# Refining a nanobody against a hemerythrin-like protein

The target was a hemerythrin-like domain-containing protein from Actinomycetes, and the binder was a 120-residue nanobody.

Target sequence: MSESQTAPNPLLDELKWVHGMLRRDLAACRRLAADAARGAPAGEIREGLSRLRSQGPLFQLRTNCLAFCRFVHHHHGLEDAAVFPRVRRTAPHLAAAVDRLEADHRVVSDLLDEVEAAAGDLTGDAAAQARARLAAALDTLADHLLEHLDYEEDVLGPVFLTW

Starting nanobody: QVQLQESGGGLVQAGGSLRLSCAASGSSDDLKLMGWYRQAPGKQRELVAAINVNGITFYANSVKGRFTISRDNAANTVYLQMNSLKPEDTAVYYCNVTKAIDDDDQDFYWGQGTQVTVSS

Predicted structure:
Amino acid sequence: MSESQTAPNPLLDELKWVHGMLRRDLAACRRLAADAARGAPAGEIREGLSRLRSQGPLFQLRTNCLAFCRFVHHHHGLEDAAVFPRVRRTAPHLAAAVDRLEADHRVVSDLLDEVEAAAGDLTGDAAAQARARLAAALDTLADHLLEHLDYEEDVLGPVFLTW
Amino acid sequence: QVQLQESGGGLVQAGGSLRLSCAASGSSDDLKLMGWYRQAPGKQRELVAAINVNGITFYANSVKGRFTISRDNAANTVYLQMNSLKPEDTAVYYCNVTKAIDDDDQDFYWGQGTQVTVSS
């Protein structure tokens, strides 16, 4: 009898890798948005080079948030289309868990839309308000997404050990 | 048919340890996955830990670092070593086994459950 040992499992490894990336990227977006909401409003910088540098971080924040949202949508789309249907077929006792996971994806999708809207406004006339709105939207998204990722790993982890 | 025999539950003080065992018998070839779930009163049954035939393990976040799952493939037996037990670990613990039938079909077997009670 041996103690537990770890060997590669490609599906479980990929799930953990993707979810680790989502957690890391969300934390980075939240940190940058919080800093922007507390830091220099775009209207405070009027020197030429200083103005470009201030707008650069806001453009980077917008770009990072939009890329993050696209990635989450894509990841959830693959799970909805390919992973969850297979779980329902091969592990029917998990149907209620899959129902919750799909409902979570719909909630997260709405929250991503709010993040996208606030990020889109970062370069507009109401940029100071957009920075605060974005930070709040990311905090709300984090509350739901991080709990969803933890739950999904507990549901799918054992399933992927049989695939 | 796979029959599951669980043992090792009981009452323990917080900080203590228990070791659960579950032996599979009958038509117990092709056991892809063996594991433990638990259900506290008023809660849904939840994963604790699982281990496949190759020794790959998965743990719920709430038990990582405290619980260790292992299996003896020759004996078709799965073990759960539970250390640093907390009152929150109080639940009925169920052995679960996944048996391959063919390429895409699987059967799932559950034990009767064993009570673990952790007092403060």
């Amino acid at each position: 009898m041996s103690e537990s040992q770890t060997a590669p499992n490609p599906l479980l490894d990929e799930l953990k890798w993707v979810h680790g990336m989502l957690r890391r990227d969300l934390a980075a977006c939240r940190r940058l948005a919080a800093d922007a909401a507390r830091g220099a409003p775009a209207g405070e910088i009027r020197e030429g080079l200083s103005r470009l540098r201030s707008q650069g971080p806001l453009f980077q924040l917008r770009t990072n948030c939009l890329a993050f949202c696209r990635f989450v949508h894509h990841h959830h789309g693959l799970e909805d289309a390919a992973v969850f249907p297979r779980v329902r077929r091969t592990a029917p006792h998990l149907a209620a868990a899959v129902d919750r996971l799909e409902a979570d994806h719909r909630v997260v999708s709405d929250l991503l839309d709010e993040v996208e809207a606030a990020a889109g406004d970062l370069t507009g006339d109401a940029a100071a308000q957009a920075r605060a709105r974005l930070a709040a939207a990311l905090d709300t998204l984090a509350d739901h997404l991080l709990e969803h990722l933890d739950y999904e790993e507990d549901v799918l982890g054992p399933v992927f050990l049989t695939w | 048919q796979v029959q599951l025999q669980e043992s090792g539950g009981g009452l323990v003080q917080a900080g203590g340890s228990l070791r659960l065992s579950c032996a599979a018998s009958g038509s117990s070839d092709d056991l892809k996955l063996m594991g433990w779930y638990r259900q506290a009163p008023g809660k849904q049954r939840e994963l604790v830990a699982a281990i496949n035939v190759n020794g790959i393990t998965f743990y719920a976040n709430s038990v990582k670092g405290r619980f260790t799952i292992s299996r003896d493939n020759a004996a078709n037996t799965v073990y759960l070593q539970m250390n640093s037990l907390k009152p929150e670990d109080t639940a009925v613990y169920y052995c679960n086994v996944t048996k391959a039938i063919d390429d895409d079909d699987q059967d799932f077997y559950w034990g009767q459950g064993t009570q673990v009670t952790v007092s403060s």

All structures and outcomes described here were predicted by computer, and none was measured. Numbering is sequential along each chain rather than by an antibody scheme.

The starting design sat mainly on a helical stretch of the target from E153 to T162. The binder covered it with K32 and L33 from CDR1, L47 from the framework, and N52, I56 and F58 from CDR2. In CDR3, F108 reached a second target patch at T90, A91 and H93.

Each candidate made one or more swaps in the parent, the best nanobody up to that point.

## Around the target's C-terminal helix

The first candidate carried N52Y+D104T. N52 had hydrogen-bonded to the backbone of target L161, while D104 in CDR3 only grazed target T90. The pair was predicted to be strongly deleterious, and no reliable binding pose emerged. Tyrosine may have been too bulky to replace a small amide against the backbone, although the two swaps were not separated.

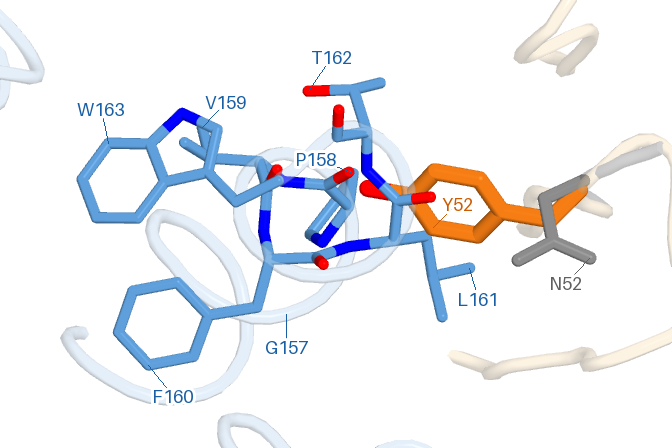
N52Y is laid onto the parent's pose near target G157 to W163, with the old side chain gray, the new one orange and target residues blue. These views use one predicted model apiece and draw its polar contacts as dashes; the text goes by what most predictions agree on, which may be fewer bonds.

Next came G55E+F58Y in CDR2. G55 had no lasting contact, whereas F58 lay against target L12, E153, D154, G157 and P158. These swaps were expected to help, and the candidate became the parent. Y58 kept the ring's contacts, reached target K16, and hydrogen-bonded to the D154 side chain and the backbone of E153 and D154. E55 made no steady contact, so the new hydroxyl was a plausible, though unisolated, source of the gain.

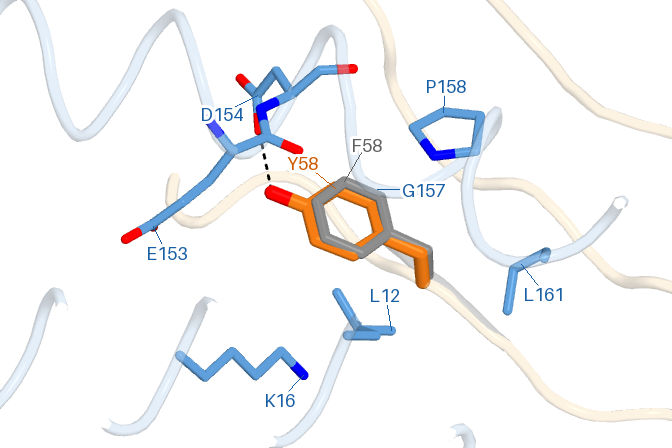
F58Y is shown with target L12, K16, E153, D154, G157 and P158.

K32Q replaced a CDR1 lysine that rested on target T162. It was expected to hurt badly. The nanobody could no longer be placed with confidence, suggesting that lysine's length or charge mattered more than its modest contact implied.

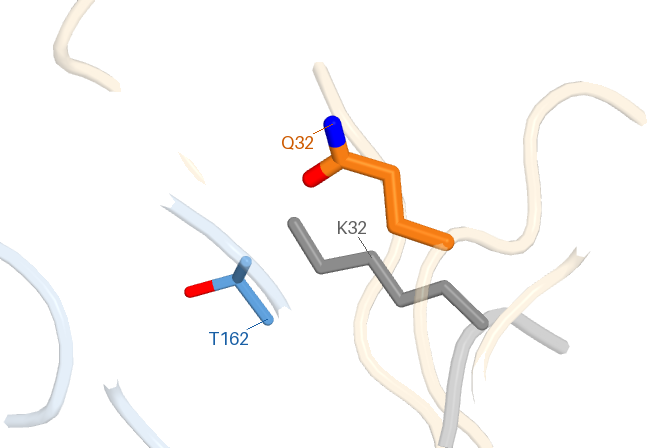
K32Q is shown beside target T162.

In CDR2, T57I changed a threonine that just brushed target L161. The swap was predicted to be neutral and was not kept. Isoleucine lightly touched target T6 and L161, while binder A50 lost its contact with target P158. The position was perhaps too peripheral to matter alone.

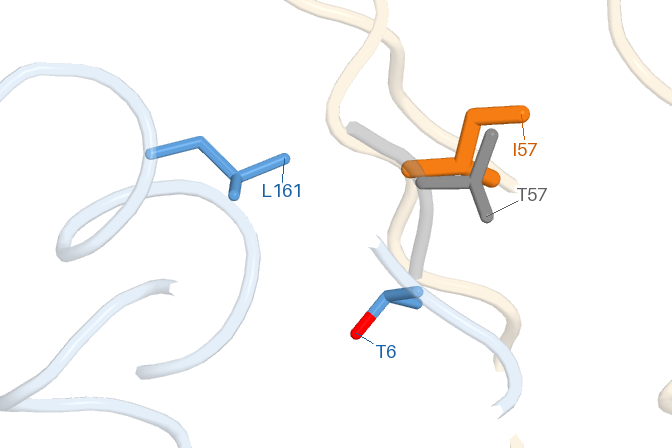
T57I appears with target T6 and L161.

L33D+I56L altered two hydrophobic contacts: L33 lay on target P158, L161 and T162, and I56 on L161. This candidate was predicted to be very harmful. The nanobody moved to a different pose, where D33 formed a salt bridge with target R24, hydrogen-bonded to W17 and touched M21, and L56 also met target W17. Burying a carboxylate on the original nonpolar patch was probably costly, and attractive new contacts did not mean a better design.

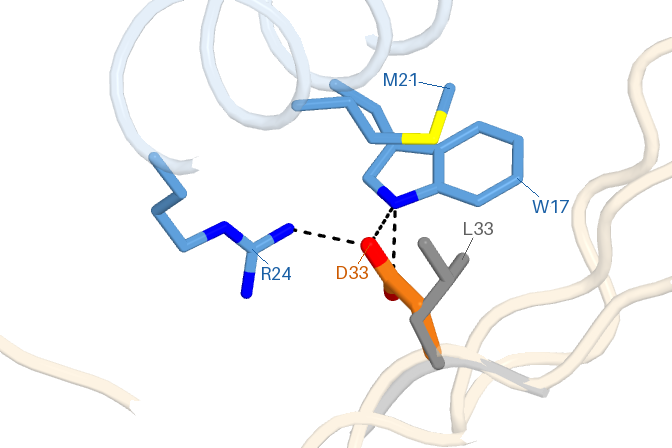
L33D is shown with target W17, M21 and R24, with the old binder laid onto the new pose.

## The aromatic contacts of CDR2 and CDR3

Y58Q+F108S exchanged two rings for smaller polar groups. Y58 had spanned target L12, K16 and the helix around D154, and F108 had touched target A91 and H93. Together the swaps were expected to hurt severely. Q58 only hydrogen-bonded to target K16 and touched G157, and S108 kept just target H93. Binder Q106 also traded its hydrogen bond to the target's T90 backbone for one to T162. Lost aromatic packing at either site could explain the decline.

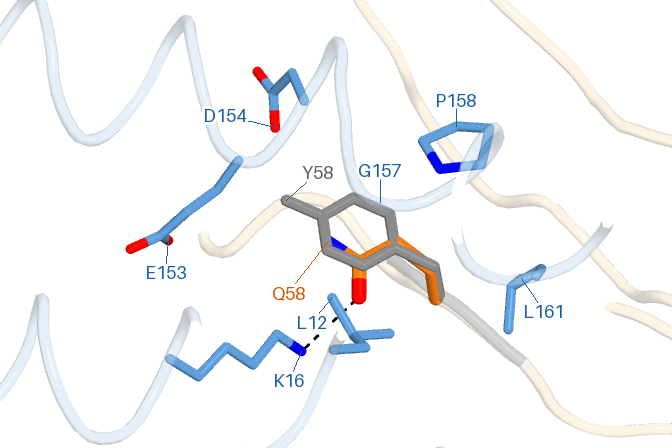
Y58Q is shown among target L12, K16, E153, D154, G157 and P158.

Y58K changed only the tyrosine, with its broad packing and its hydrogen bonds to target E153 and D154. It was predicted to be highly deleterious, and gave no dependable pose. Lysine might seem to suit those acidic neighbours, but a flexible charged chain apparently could not stand in for the ring.

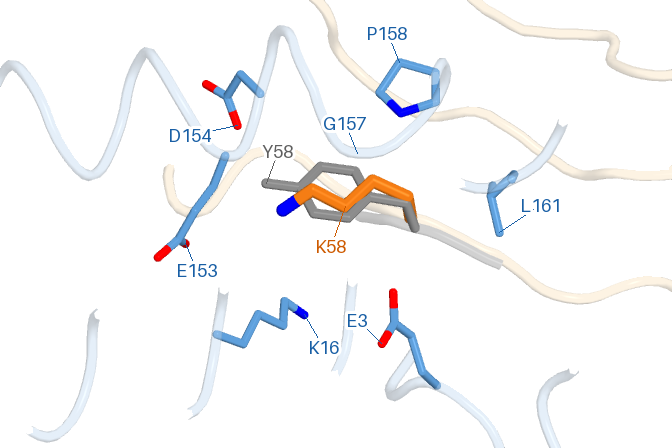
Y58K appears with target K16, E153, D154, G157 and P158.

## The target's N-terminal loop and the H93 patch

The swap I56Q put an amide where isoleucine had leaned on target L161. It was predicted to be beneficial and was carried forward. Q56 turned to the target's N-terminal loop, lying against A7 and N9 and hydrogen-bonding to N9 and the backbone of P8. Loops often leave backbone groups unpaired, and glutamine probably had the reach and polarity to use them.

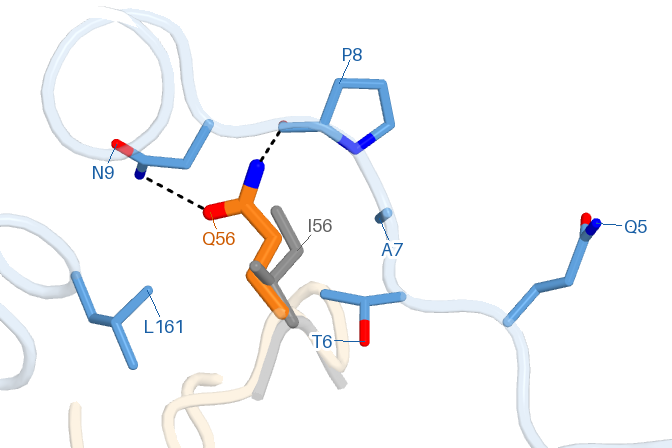
I56Q is shown with target Q5 to N9 and L161.

F108P replaced the CDR3 ring that touched target A91 and H93. Predicted to be harmless but no improvement, it left the parent unchanged. P108 kept only target H93, and binder K32 lost its packing on T162. Meanwhile, binder D104 gained a salt bridge to target R86, and binder Q106 bonded to target T162 and now met T90 backbone to backbone. These gains and losses may have cancelled.

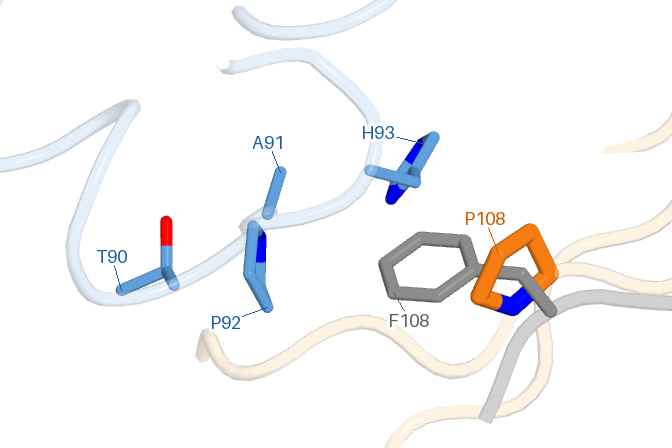
F108P appears beside target T90, A91, P92 and H93.

E55M+Q56L made two CDR2 positions hydrophobic. E55 had no stable partner, while Q56 held target A7, P8 and N9. The combination was expected to hurt. M55 found no partner either, and L56 merely skimmed target A7, N9 and L161. Leucine's side chain cannot form hydrogen bonds, which was a likely cause, though an effect of M55 could not be excluded.

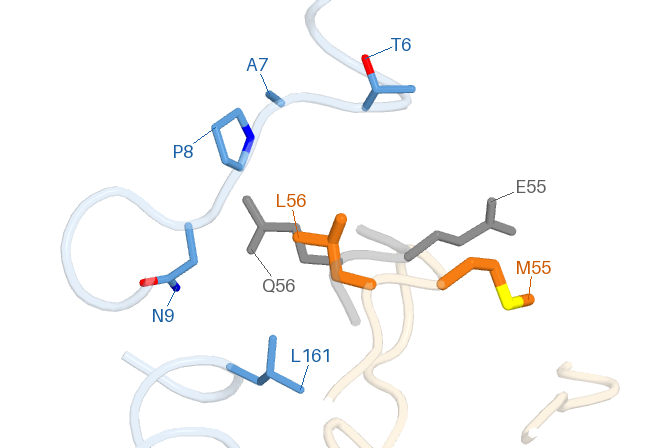
Q56L and E55M are shown with target T6 to N9 and L161.

## Across the helix and its flanking patches

In Y58F+F108I, the residues replaced were the tyrosine bonded to target E153 and D154 and the phenylalanine on target A91 and H93. The result was predicted to be strongly harmful. F58 touched the same target residues without the hydrogen bonds, and I108 retained only target H93. Since position 108 had tolerated proline, the missing hydroxyl was the likelier cause, but isoleucine may have contributed.

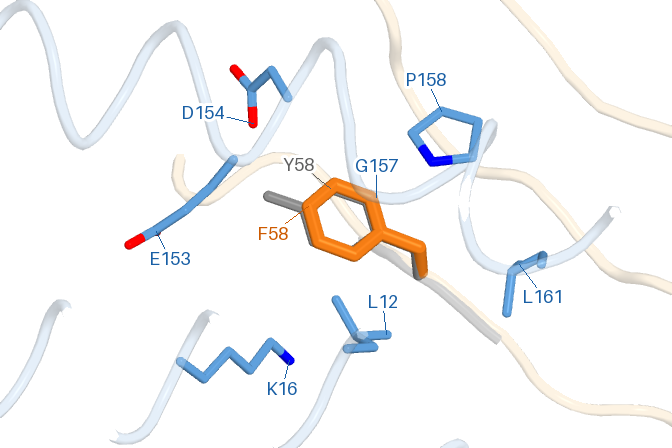
Y58F is shown with target L12, K16, E153, D154, G157 and P158.

T57I+D105A+F108P combined a CDR2 swap with two in CDR3. T57 had grazed target T6, L12 and L161, D105 had no persistent contact, and F108 lay on target A91 and H93. The set was predicted to be helpful, and all three swaps entered the parent. I57 settled on target T6, A105 brushed target T90, and P108 touched target H93. Binder Q56 added packing on target P8, and the D104 salt bridge and Q106 backbone pairing seen with F108P returned. Because T57I and F108P had each been neutral alone, the benefit presumably came from D105A or from the combination.

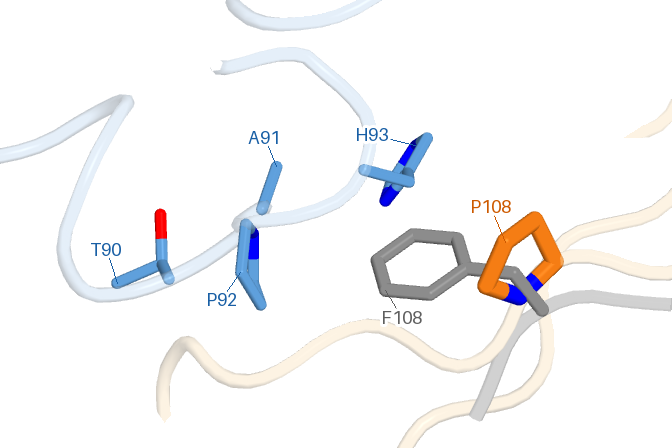
F108P is shown with target T90 to H93.

K32T+L33M+Y58K changed three residues facing the helix. K32 had bonded to the backbone of target T162, L33 had covered target P158, L161 and T162, and Y58 had bonded to target E153 and D154. The candidate was expected to hurt greatly, and no convincing pose was found. Y58K had been damaging alone and may have sufficed, so little could be learned about the other two swaps.

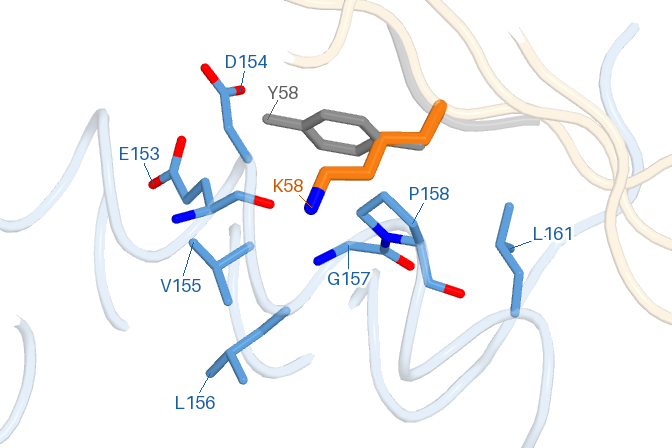
Y58K is laid onto the parent's pose beside target E153 to P158 and L161.

## CDR1 and CDR2, between target A7 and L161

N54W enlarged a CDR2 residue in faint contact with target A7. It was predicted to be deleterious. Tryptophan made no more of that contact, and binder N61 gained a hydrogen bond to target D150. The contacts did not explain the decline.

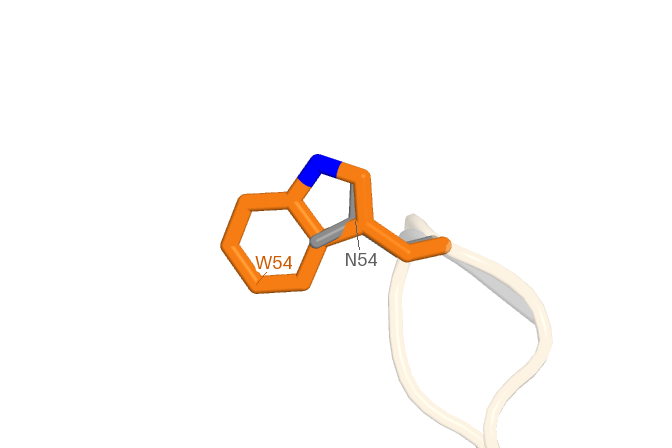
N54W is shown with no target residue close enough to be drawn.

Another candidate carried L33R+I57K+D104E. L33 had rested on target P158, L161 and T162, and I57 on target T6, while D104 paired with target R86 and touched T90. These swaps were predicted to be severely harmful, leaving the nanobody without a trustworthy placement. Charge on the nonpolar patch beneath position 33 was one possible cause, although any of the three could have contributed.

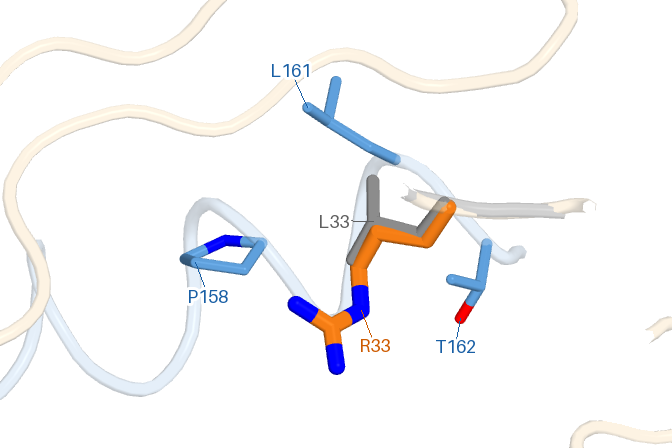
L33R is laid onto the parent's pose near target P158, L161 and T162.

L33R+N52Q changed the same leucine along with the asparagine that lay against target L161 and bonded to its backbone. The pair was expected to hurt a great deal, and again no reliable pose emerged. Every candidate with a charge at position 33 had fared poorly, though always alongside other swaps. Here glutamine's extra methylene may also have misplaced the amide.

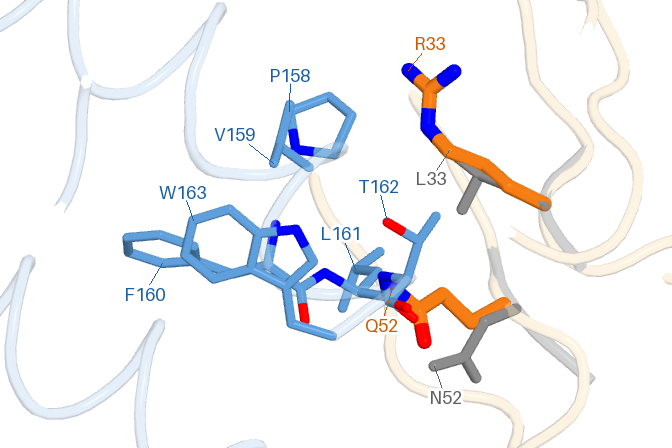
L33R and N52Q are laid onto the parent's pose beside target P158 to W163.

Q56Y put a ring in place of the glutamine that lay along target A7, P8 and N9 and bonded to the latter two. It was predicted to be strongly deleterious. Tyrosine touched only target A7, and its rigid ring probably could not position a polar group where the amide had been.

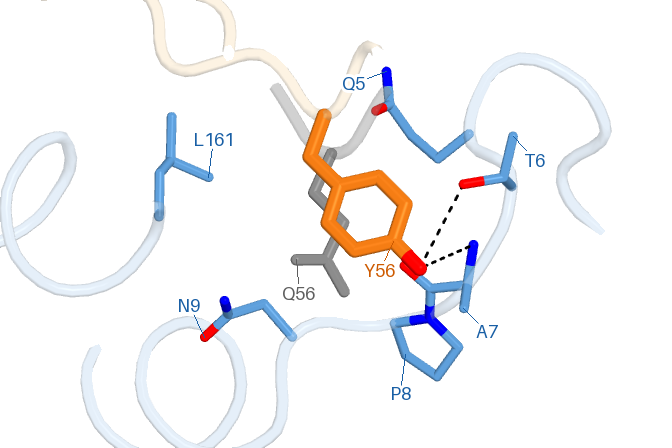
Q56Y appears with target Q5 to N9 and L161.

## The interface as a whole

The best design came from the T57I+D105A+F108P candidate and carried G55E+I56Q+T57I+F58Y+D105A+F108P relative to the start. Together these swaps were predicted to be highly beneficial, and the interface was modelled with confidence.

Final nanobody: QVQLQESGGGLVQAGGSLRLSCAASGSSDDLKLMGWYRQAPGKQRELVAAINVNEQIYYANSVKGRFTISRDNAANTVYLQMNSLKPEDTAVYYCNVTKAIDDDAQDPYWGQGTQVTVSS

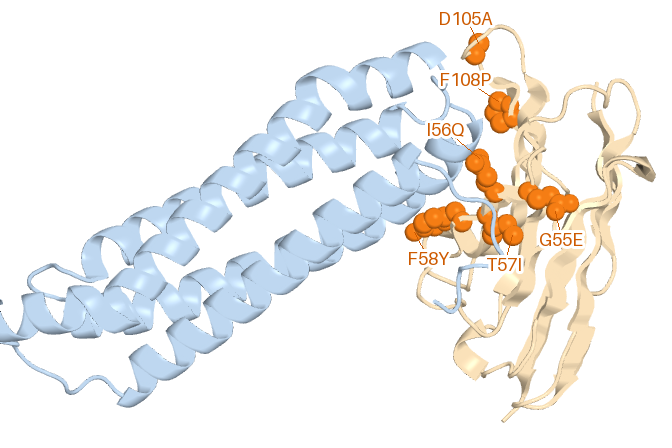
The final complex is shown with the target pale blue, the binder pale orange and the side chains that differ from the start as orange spheres.

On the target's helix, the predictions favored tyrosine at binder position 58, combining broad packing with hydrogen bonds to target E153 and D154. Around target L161 and T162, they favored keeping the binder's long, basic K32, hydrophobic L33 and small, polar N52, although only K32 was tested alone. At the target's N-terminal loop, they preferred a flexible amide, the binder's Q56.

The edges were more permissive. Binder I57, A105 and P108 were favored as a set, with D104 paired to target R86. The predictions argued against removing the ring at 58, placing hydrophobic or aromatic residues at 56, or using glutamine at 32 or tryptophan at 54. With less certainty, they also disfavored losing the hydroxyl at 58, adding charge at 33 and adding bulk at 52.